# Mutating an antibody Fv against a Leptolyngbya DUF5678 protein

The target was a DUF5678 domain-containing protein from Leptolyngbya, and the sequence used may represent just one domain. The site spanned several helices and neighboring strands and loops, with both hydrophobic and charged side chains.

Target sequence: MNTDVQTLAKIMEEDDRWLSDHFDELIDRYPGKIVAIKNSQLVGVGDSAAEVCRPFREAGDKVMPLVVAIPSATEWDNLWI

Starting heavy-chain and light-chain variable domains: VH: DVQLQESGPGLVKPSQSLSLTCSVTGYSLSRPSYWNWIRQFPGNKLEWMGYIFSNGYTGYNPSLKNRVSITRDTSKNQFFLKLNSVTAEDTARYYCTRGQFVFEYWGQGTLVTVSA VL: DIVMTQSQKFMSTSVGDRVSITCKASQNIDTDLAWYQQKPGQSPKLLIYSADSRYTGVPDRFTGSGSGTDFTLTINNMKSEDLADYFCQQYDGLPYTFGAGTKLELK

Predicted starting complex, target first:
Amino acid sequence: MNTDVQTLAKIMEEDDRWLSDHFDELIDRYPGKIVAIKNSQLVGVGDSAAEVCRPFREAGDKVMPLVVAIPSATEWDNLWI
Amino acid sequence: DVQLQESGPGLVKPSQSLSLTCSVTGYSLSRPSYWNWIRQFPGNKLEWMGYIFSNGYTGYNPSLKNRVSITRDTSKNQFFLKLNSVTAEDTARYYCTRGQFVFEYWGQGTLVTVSA
Amino acid sequence: DIVMTQSQKFMSTSVGDRVSITCKASQNIDTDLAWYQQKPGQSPKLLIYSADSRYTGVPDRFTGSGSGTDFTLTINNMKSEDLADYFCQQYDGLPYTFGAGTKLELK
């Protein structure tokens, strides 16, 4: 129980780092999309959290991917003004 | 083990700016994550105001019409809310939170009253 | 904006009851829905995400159901510590939006 929690937290931490390192690339390639990241890889792209998580829920996976909304180009342009 | 604590003035005059600080312990703001401000009005209605991501990128609720800005200081492990041109309608309890899509960790909230 | 409607602001209940709180979205949000519990003087706490998934540490008497536009939070065997405000929240689109809340009260 406790060992499983520690393992899951560390895996998610590595995915969070991958996201930080690649966020500018994701903004360029997938503006306005939802992305899923697992094992330091992009594993899904879609239009909602439910969509990108569905394959993992249907597979019965115990460790869900990290799911991130990528702002649209319009949203980012306005925020920089 | 992540903890968030809001601080700032509890009383702000109309037309001035509201400024709040969220102090974070148990998680570094340098690590990739989303940090949010959410406010709760009298009558319990909740409104998501915006986020800042660890690299400094932000996203805001359009309803705030560019009055809002969220910034961070990773060396102090703090992030900040600024809301310009406040009116009595901005009176609320302000929470800082961690999360995207859903909000797992919340501060205790700080009441801000906008009154002459 | 996606409007989240909790049609009952107050619900009277008793310890041991099964209580169902409803939430309706103004458009299809698939399963991108969360539920929060807020006790007096406290911040909200996440209970359910993805419509039916319990967050860590949430007792199994709390169950979520629904998809599309109609969602339900059910509390089986209601306990006195479950007296609180309950909010739904959609995350299918920005801005994230919340229902106005449902307060559970003792009869």

All structures and outcomes here were computed rather than measured, so real binding may differ. Residues are numbered sequentially along each chain, not by an antibody convention. Each variant was built on the best design so far, called the working design, and compared with it.

1. What light-chain T56L produced was far tighter predicted binding. The starting antibody could not be placed on the target with confidence, whereas Leu56, in CDR-L2, now lay against target Val5, Leu8 and Ala9. These form a greasy helical face, which probably suited leucine better than the shorter, polar threonine. This variant became the working design.

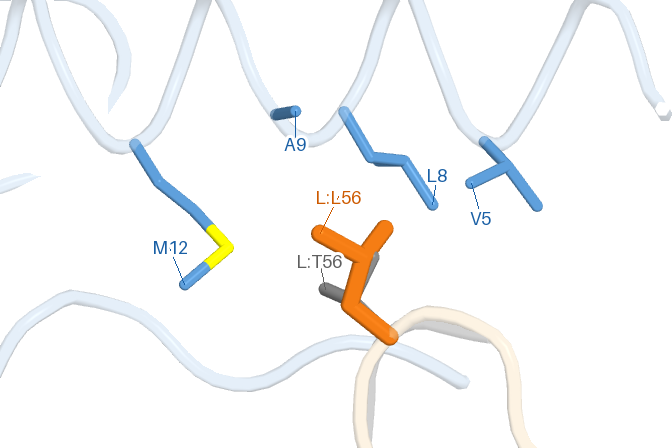
Light-chain T56L near target Val5, Leu8, Ala9 and Met12, with the old binder laid onto the new pose, the old side chain gray, the new one orange and target residues blue. In every panel, a dashed line is a polar contact in that particular model; only those that persist from model to model count as bonds in the text.

2. In the heavy-chain Q100N variant, predicted recognition of the target improved. Gln100, in CDR-H3, had hydrogen bonded to the backbone of target Ala69, and Asn100 kept that bond while adding contact with Val68. Heavy-chain Tyr34 also gained packing against Ala69, and contacts shifted around CDR-H2. The shorter amide may have let the antibody sit closer to this strand. The mutation was kept.

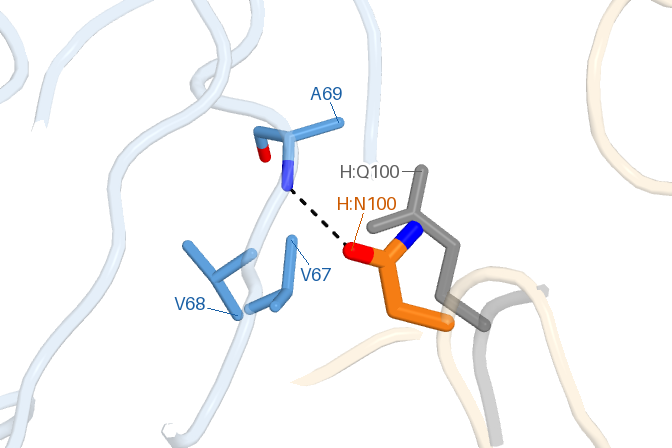
Heavy-chain Q100N beside target Val67, Val68 and Ala69.

3. With light-chain S53I, the antibody was expected to bind about as before. This CDR-L2 position exchanged a hydrogen bond to the backbone of target Lys62 for packing against Lys62 and Met64, and several heavy-chain contacts rearranged. Gains and losses seem to have balanced, and Ser53 stayed.

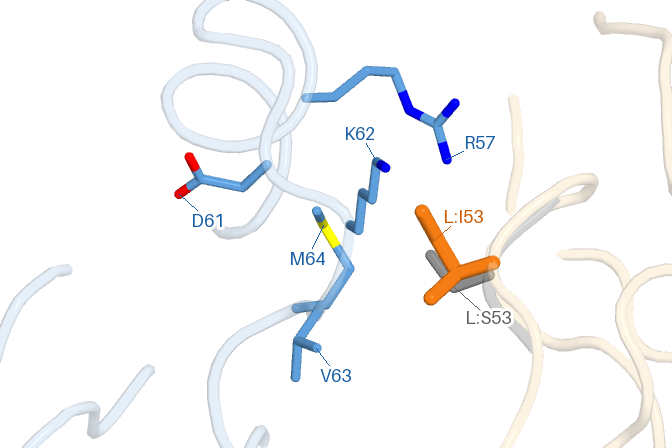
Light-chain S53I with target Arg57, Lys62 and Met64.

4. In the computational screen, light-chain Y91G was predicted to weaken binding greatly. Tyr91, in CDR-L3, had rested against target Ala49, and with glycine the complex no longer had a reliable arrangement. Removing the ring probably left a gap and may have loosened the surrounding loops. Tyr91 was retained.

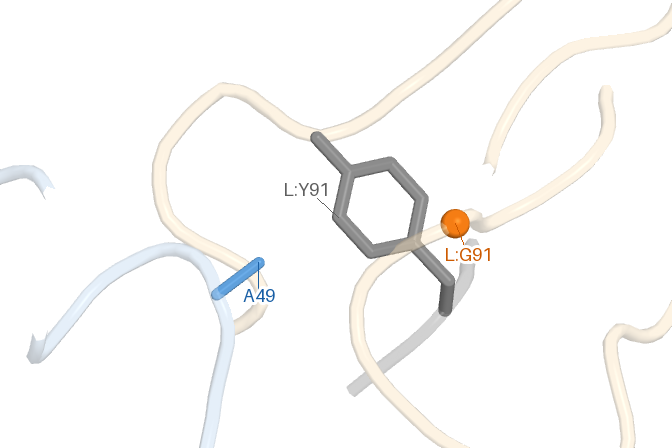
Light-chain Y91G next to target Ala49.

5. Together, heavy-chain N55W and V102Y produced tighter predicted binding. In CDR-H2, Asn55 had only grazed target Ile27, Pro71 and Trp76, while Trp55 packed against Phe23. Position 102, in CDR-H3, made no lasting target contact as either valine or tyrosine. The new aromatic pairing is a plausible explanation, but neither mutation was tested alone. Both entered the working design.

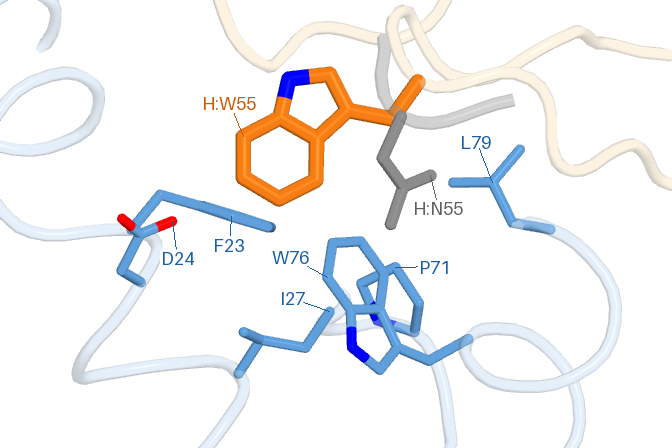
Heavy-chain N55W with target Phe23, Ile27, Pro71 and Trp76.

6. In the variant combining heavy-chain Y57F and light-chain Y91W, predicted recognition was far poorer. Phe57, in CDR-H2, preserved the tyrosine's contacts with target Pro71 and Glu75 and added Leu79. Trp91, however, hardly reached target Ala49. Light-chain Asp32 also lost contact with target Ala50, and light-chain Ser50 lost a hydrogen bond to target Arg57. The larger ring may have fitted poorly, though the mutations' effects could not be separated. Both were dropped.

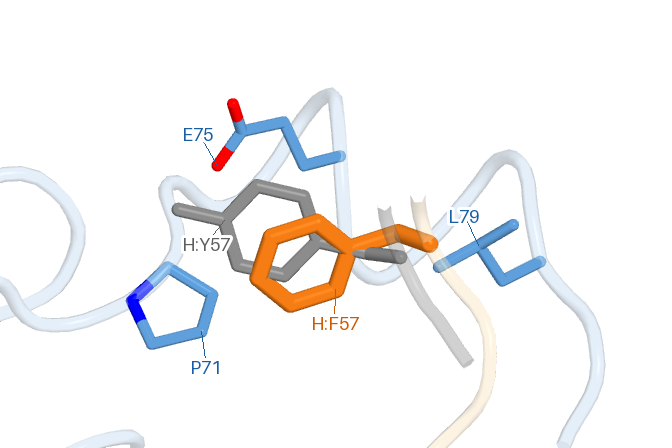
Heavy-chain Y57F with target Pro71, Glu75 and Leu79.

7. After the light-chain reversion L56T, the antibody was expected to bind less readily. Leu56 had covered target Val5, Leu8, Ala9 and Met12 in the working design, whereas threonine only brushed Val5 and Leu8. This supported the idea that the helix needed a nonpolar side chain with enough reach. Leucine stayed.

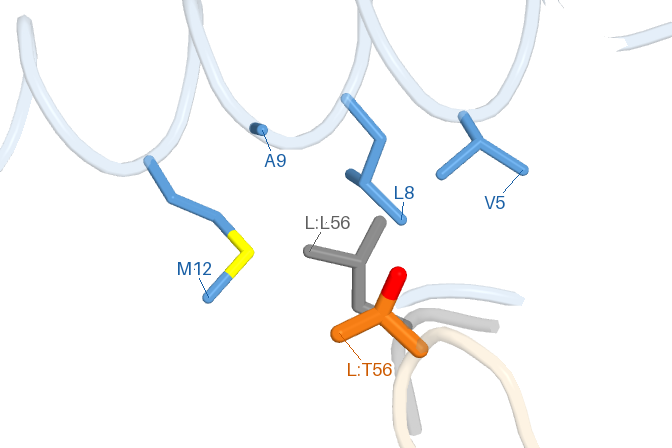
Light-chain L56T facing target Val5, Leu8, Ala9 and Met12.

8. Heavy-chain Y34H was predicted to weaken binding. Tyr34, in CDR-H1, had both packed against target Ala69 and hydrogen bonded to its backbone, but histidine made only glancing contact with Val68 and Ala69. Heavy-chain Phe53 and Phe101 also lost their contacts with target Pro71 and Ala49, respectively. Histidine can form hydrogen bonds, but was probably too short to stand in for tyrosine. It was not kept.

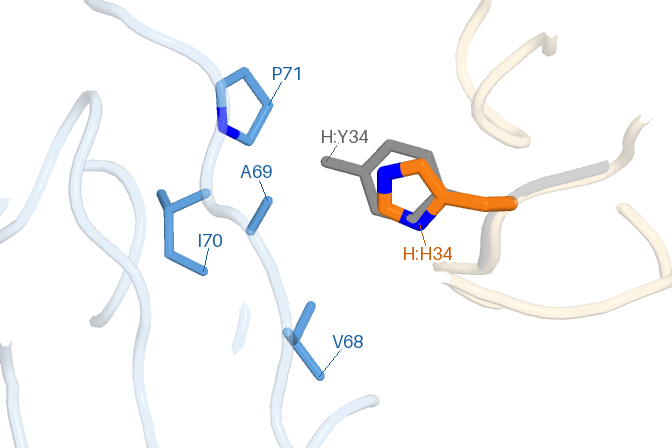
Heavy-chain Y34H beside target Val68 and Ala69.

9. Heavy-chain Y34L with light-chain L56V produced much weaker predicted binding. Leu34 made no persistent target contact, giving up the bond to Ala69, and Val56 reached target Val5 and Leu8 but no longer Ala9 or Met12. Heavy-chain Arg31 also lost its hydrogen bond to target Ser20. Both replacements shortened side chains that had been well engaged, so either could have contributed. Neither was carried forward.

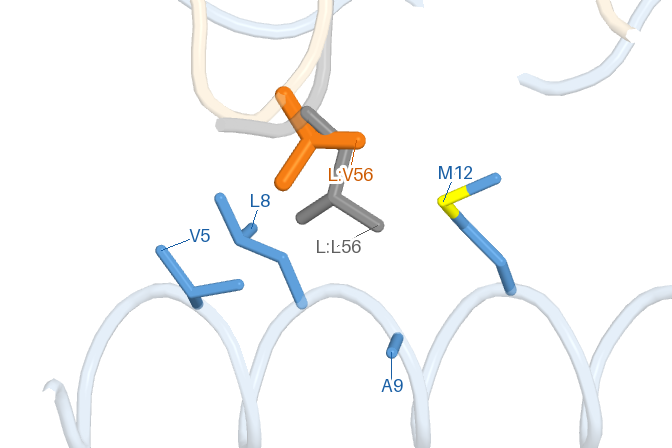
Light-chain L56V facing target Val5, Leu8, Ala9 and Met12.

10. In the heavy-chain N100H variant, modelled recognition was poorer than in the working design. Histidine touched target Ala69 but lacked asparagine's hydrogen bond to its backbone. Heavy-chain Tyr34 lost its packing on Ala69, and heavy-chain Phe101 its packing on target Ala49. A small amide apparently fitted this strand better than a rigid ring, and Asn100 remained.

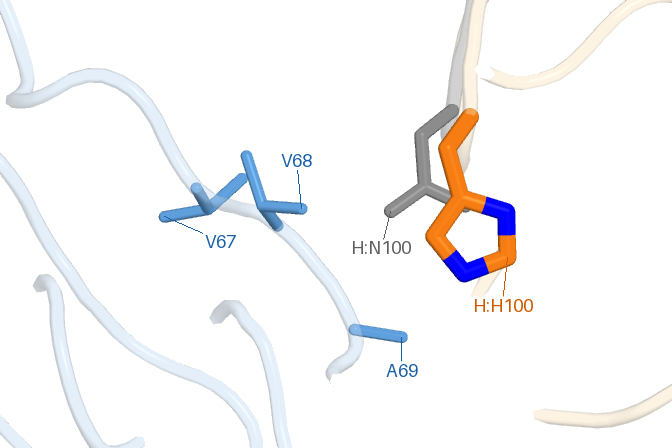
Heavy-chain N100H beside target Val67, Val68 and Ala69.

11. Carrying light-chain D52I, the antibody was expected to bind much as before. Asp52, in CDR-L2, had formed a salt bridge with target Arg57, and isoleucine packed against that residue instead. Salt bridges can contribute little overall because both charges must shed water, which may have applied here. The working design was unchanged.

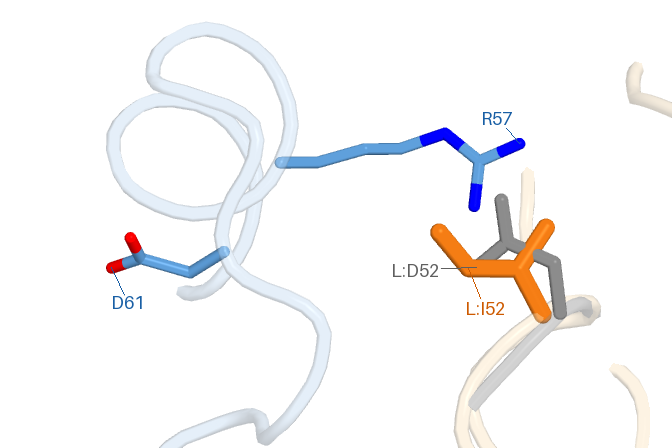
Light-chain D52I near target Arg57 and Asp61.

12. The screen predicted that heavy-chain R31M with E104L would weaken binding greatly. Arg31, in CDR-H1, had made a salt bridge to target Asp16 and a hydrogen bond to Ser20, whereas methionine merely packed against Asp16, Arg17 and Ser20. In CDR-H3, Glu104 had scarcely met target Met12, while Leu104 contacted Leu8, Ala9 and Met12. The antibody shifted, and light-chain Tyr55 and Leu56 lost target Met12 and Leu8, respectively. Lost polar bonds, competition for the helix, or both could have been responsible. The pair was discarded.

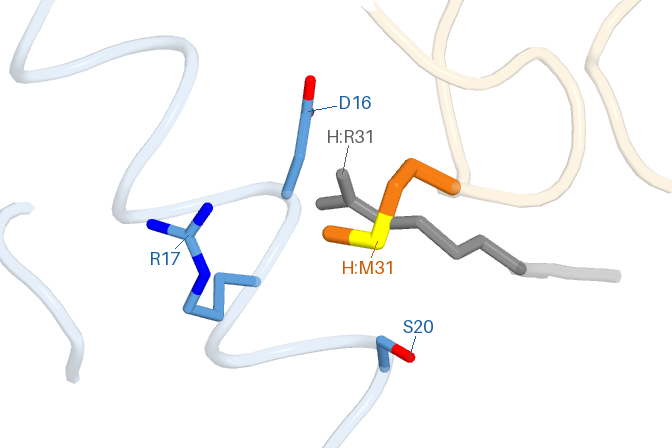
Heavy-chain R31M with target Asp16, Arg17 and Ser20.

13. Heavy-chain G56S left predicted binding essentially unaltered. Neither glycine nor serine at this CDR-H2 position had any sustained contact with the target, so the added hydroxyl apparently found no partner there. Gly56 stayed.

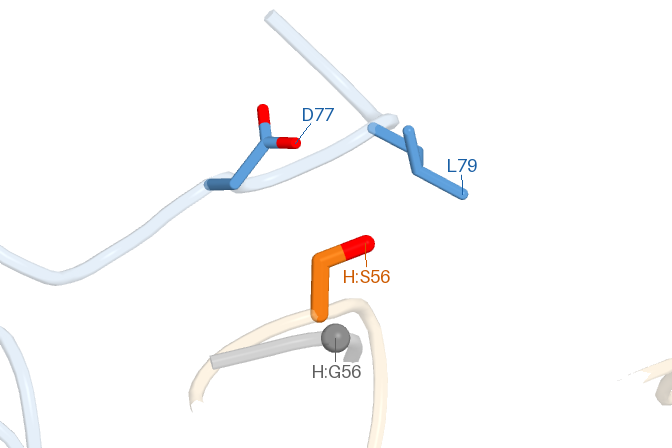
Heavy-chain G56S with target Asp77 and Leu79.

14. In the light-chain S50A and D52V variant, predicted recognition roughly equaled that of the working design. Ser50, in CDR-L2, had hydrogen bonded to target Arg57, and Asp52 had paired with its charge. Ala50 only skimmed target Met64 and Val52 made no regular contact, while heavy-chain Tyr57 gained contact with target Leu79. As with D52I, the polar bonds to Arg57 appeared dispensable. The mutations were not adopted.

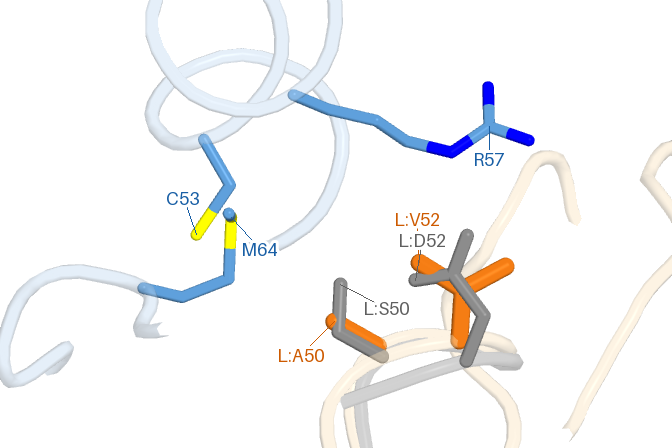
Light-chain S50A and D52V near target Cys53, Arg57 and Met64.

15. With heavy-chain R31F, the antibody was expected to bind far less readily. Phenylalanine could reproduce neither the salt bridge to target Asp16 nor the hydrogen bond to Ser20, which it only grazed. Heavy-chain Tyr27 also lost its hydrogen bond and packing with Asp16. Unlike the bridge to target Arg57, this one seemed to support a wider polar network. Arg31 was retained.

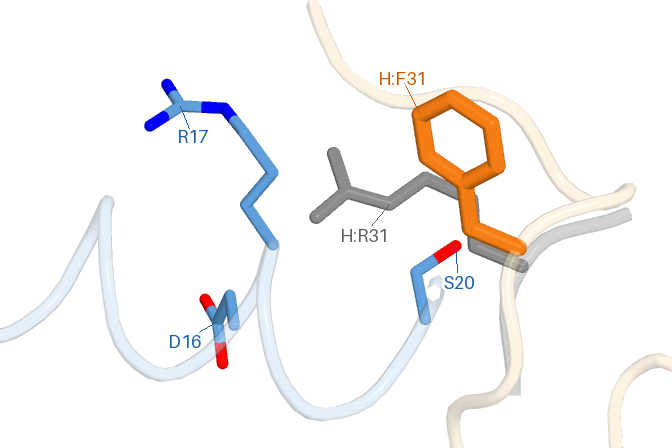
Heavy-chain R31F with target Asp16, Arg17 and Ser20.

16. Heavy-chain Y57Q with light-chain L56T was predicted to weaken binding greatly. Gln57 kept contact with target Pro71 but exchanged Glu75 for Trp76, and Thr56 again only brushed Val5 and Leu8. Heavy-chain Tyr27, Arg31 and Phe101 each lost contacts too. The decline exceeded that for L56T alone, suggesting that replacing Tyr57 added to the cost in this combination. Both were dropped.

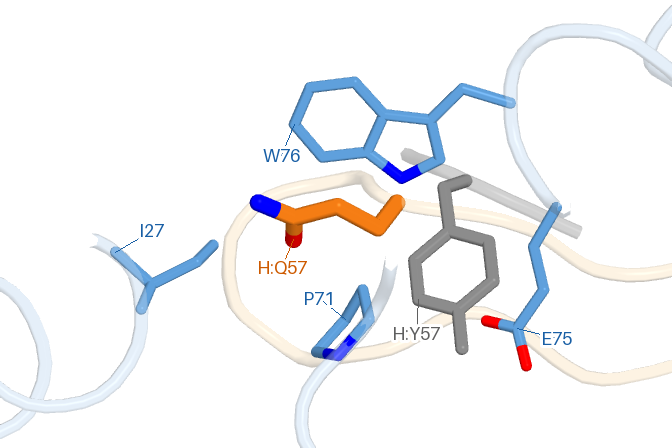
Heavy-chain Y57Q with target Pro71, Glu75 and Trp76.

17. What heavy-chain R31A produced was weaker predicted binding. Alanine gave up the bonds to target Asp16 and Ser20, barely reaching the latter, and heavy-chain Tyr27 again let go of Asp16. The penalty was smaller than with phenylalanine despite similar losses, perhaps because a bulky ring was also hard to accommodate. Arginine stayed.

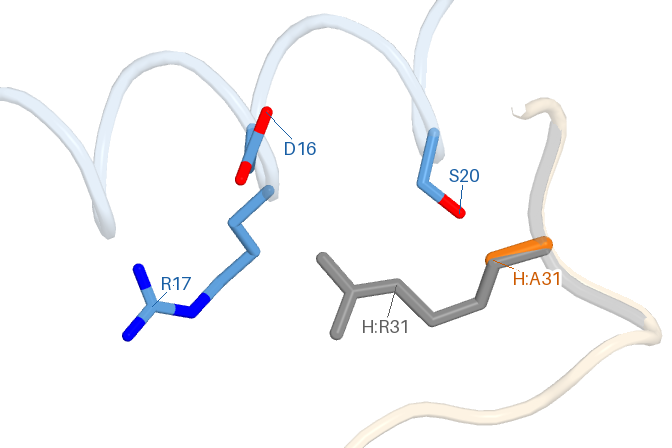
Heavy-chain R31A with target Asp16, Arg17 and Ser20.

18. In the light-chain L56F variant, predicted recognition was poorer than in the working design. Phenylalanine contacted target Val5, Leu8, Ala9 and Met12 just as leucine had, so the contacts did not explain the result. A flat ring may have matched the helix less well than a branched side chain. Leu56 was retained.

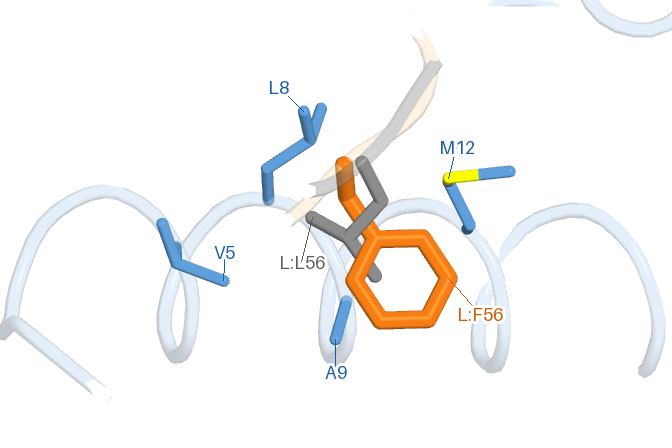
Light-chain L56F facing target Val5, Leu8, Ala9 and Met12.

The best design overall was variant 5, carrying light-chain T56L and heavy-chain Q100N, N55W and V102Y. It had a confidently modelled interface and was predicted to bind far better than the starting antibody.

Final sequences: VH: DVQLQESGPGLVKPSQSLSLTCSVTGYSLSRPSYWNWIRQFPGNKLEWMGYIFSWGYTGYNPSLKNRVSITRDTSKNQFFLKLNSVTAEDTARYYCTRGNFYFEYWGQGTLVTVSA VL: DIVMTQSQKFMSTSVGDRVSITCKASQNIDTDLAWYQQKPGQSPKLLIYSADSRYLGVPDRFTGSGSGTDFTLTINNMKSEDLADYFCQQYDGLPYTFGAGTKLELK

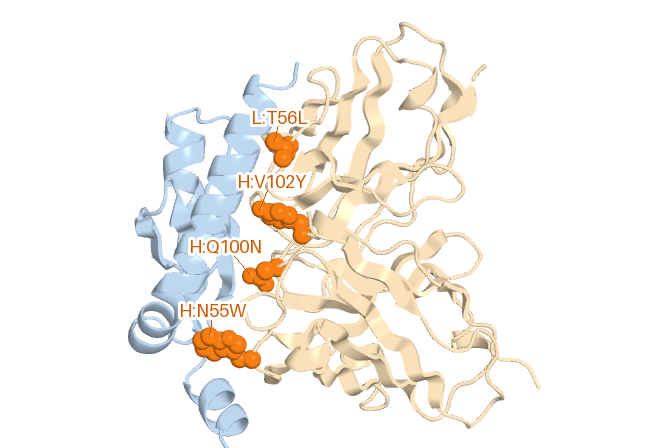
The final complex, with the target pale blue, the antibody pale orange and side chains that differ from the start as orange spheres.

Against this target, the predictions favored a different chemistry for each patch. The hydrophobic helix bearing Val5, Leu8, Ala9 and Met12 was best matched by leucine at light-chain 56. Target Asp16 and Ser20 favored arginine at heavy-chain 31, with heavy-chain Tyr27 and Arg98 also engaging Asp16. The backbone of target Ala69 favored hydrogen bonds from heavy-chain Tyr34 and a short amide at heavy-chain 100, beside the extensive packing of heavy-chain Phe101. Aromatic residues covered other parts of the site: heavy-chain Phe53, Trp55 and Tyr57 around target Phe23 and Pro71, and light-chain Tyr91 against target Ala49.

The predictions argued against threonine or phenylalanine at light-chain 56, nonpolar replacements for heavy-chain Arg31, histidine at heavy-chain 34 or 100, and glycine at light-chain 91. Light-chain 50, 52 and 53 and heavy-chain 56 tolerated the substitutions tried, but offered no clear predicted gain.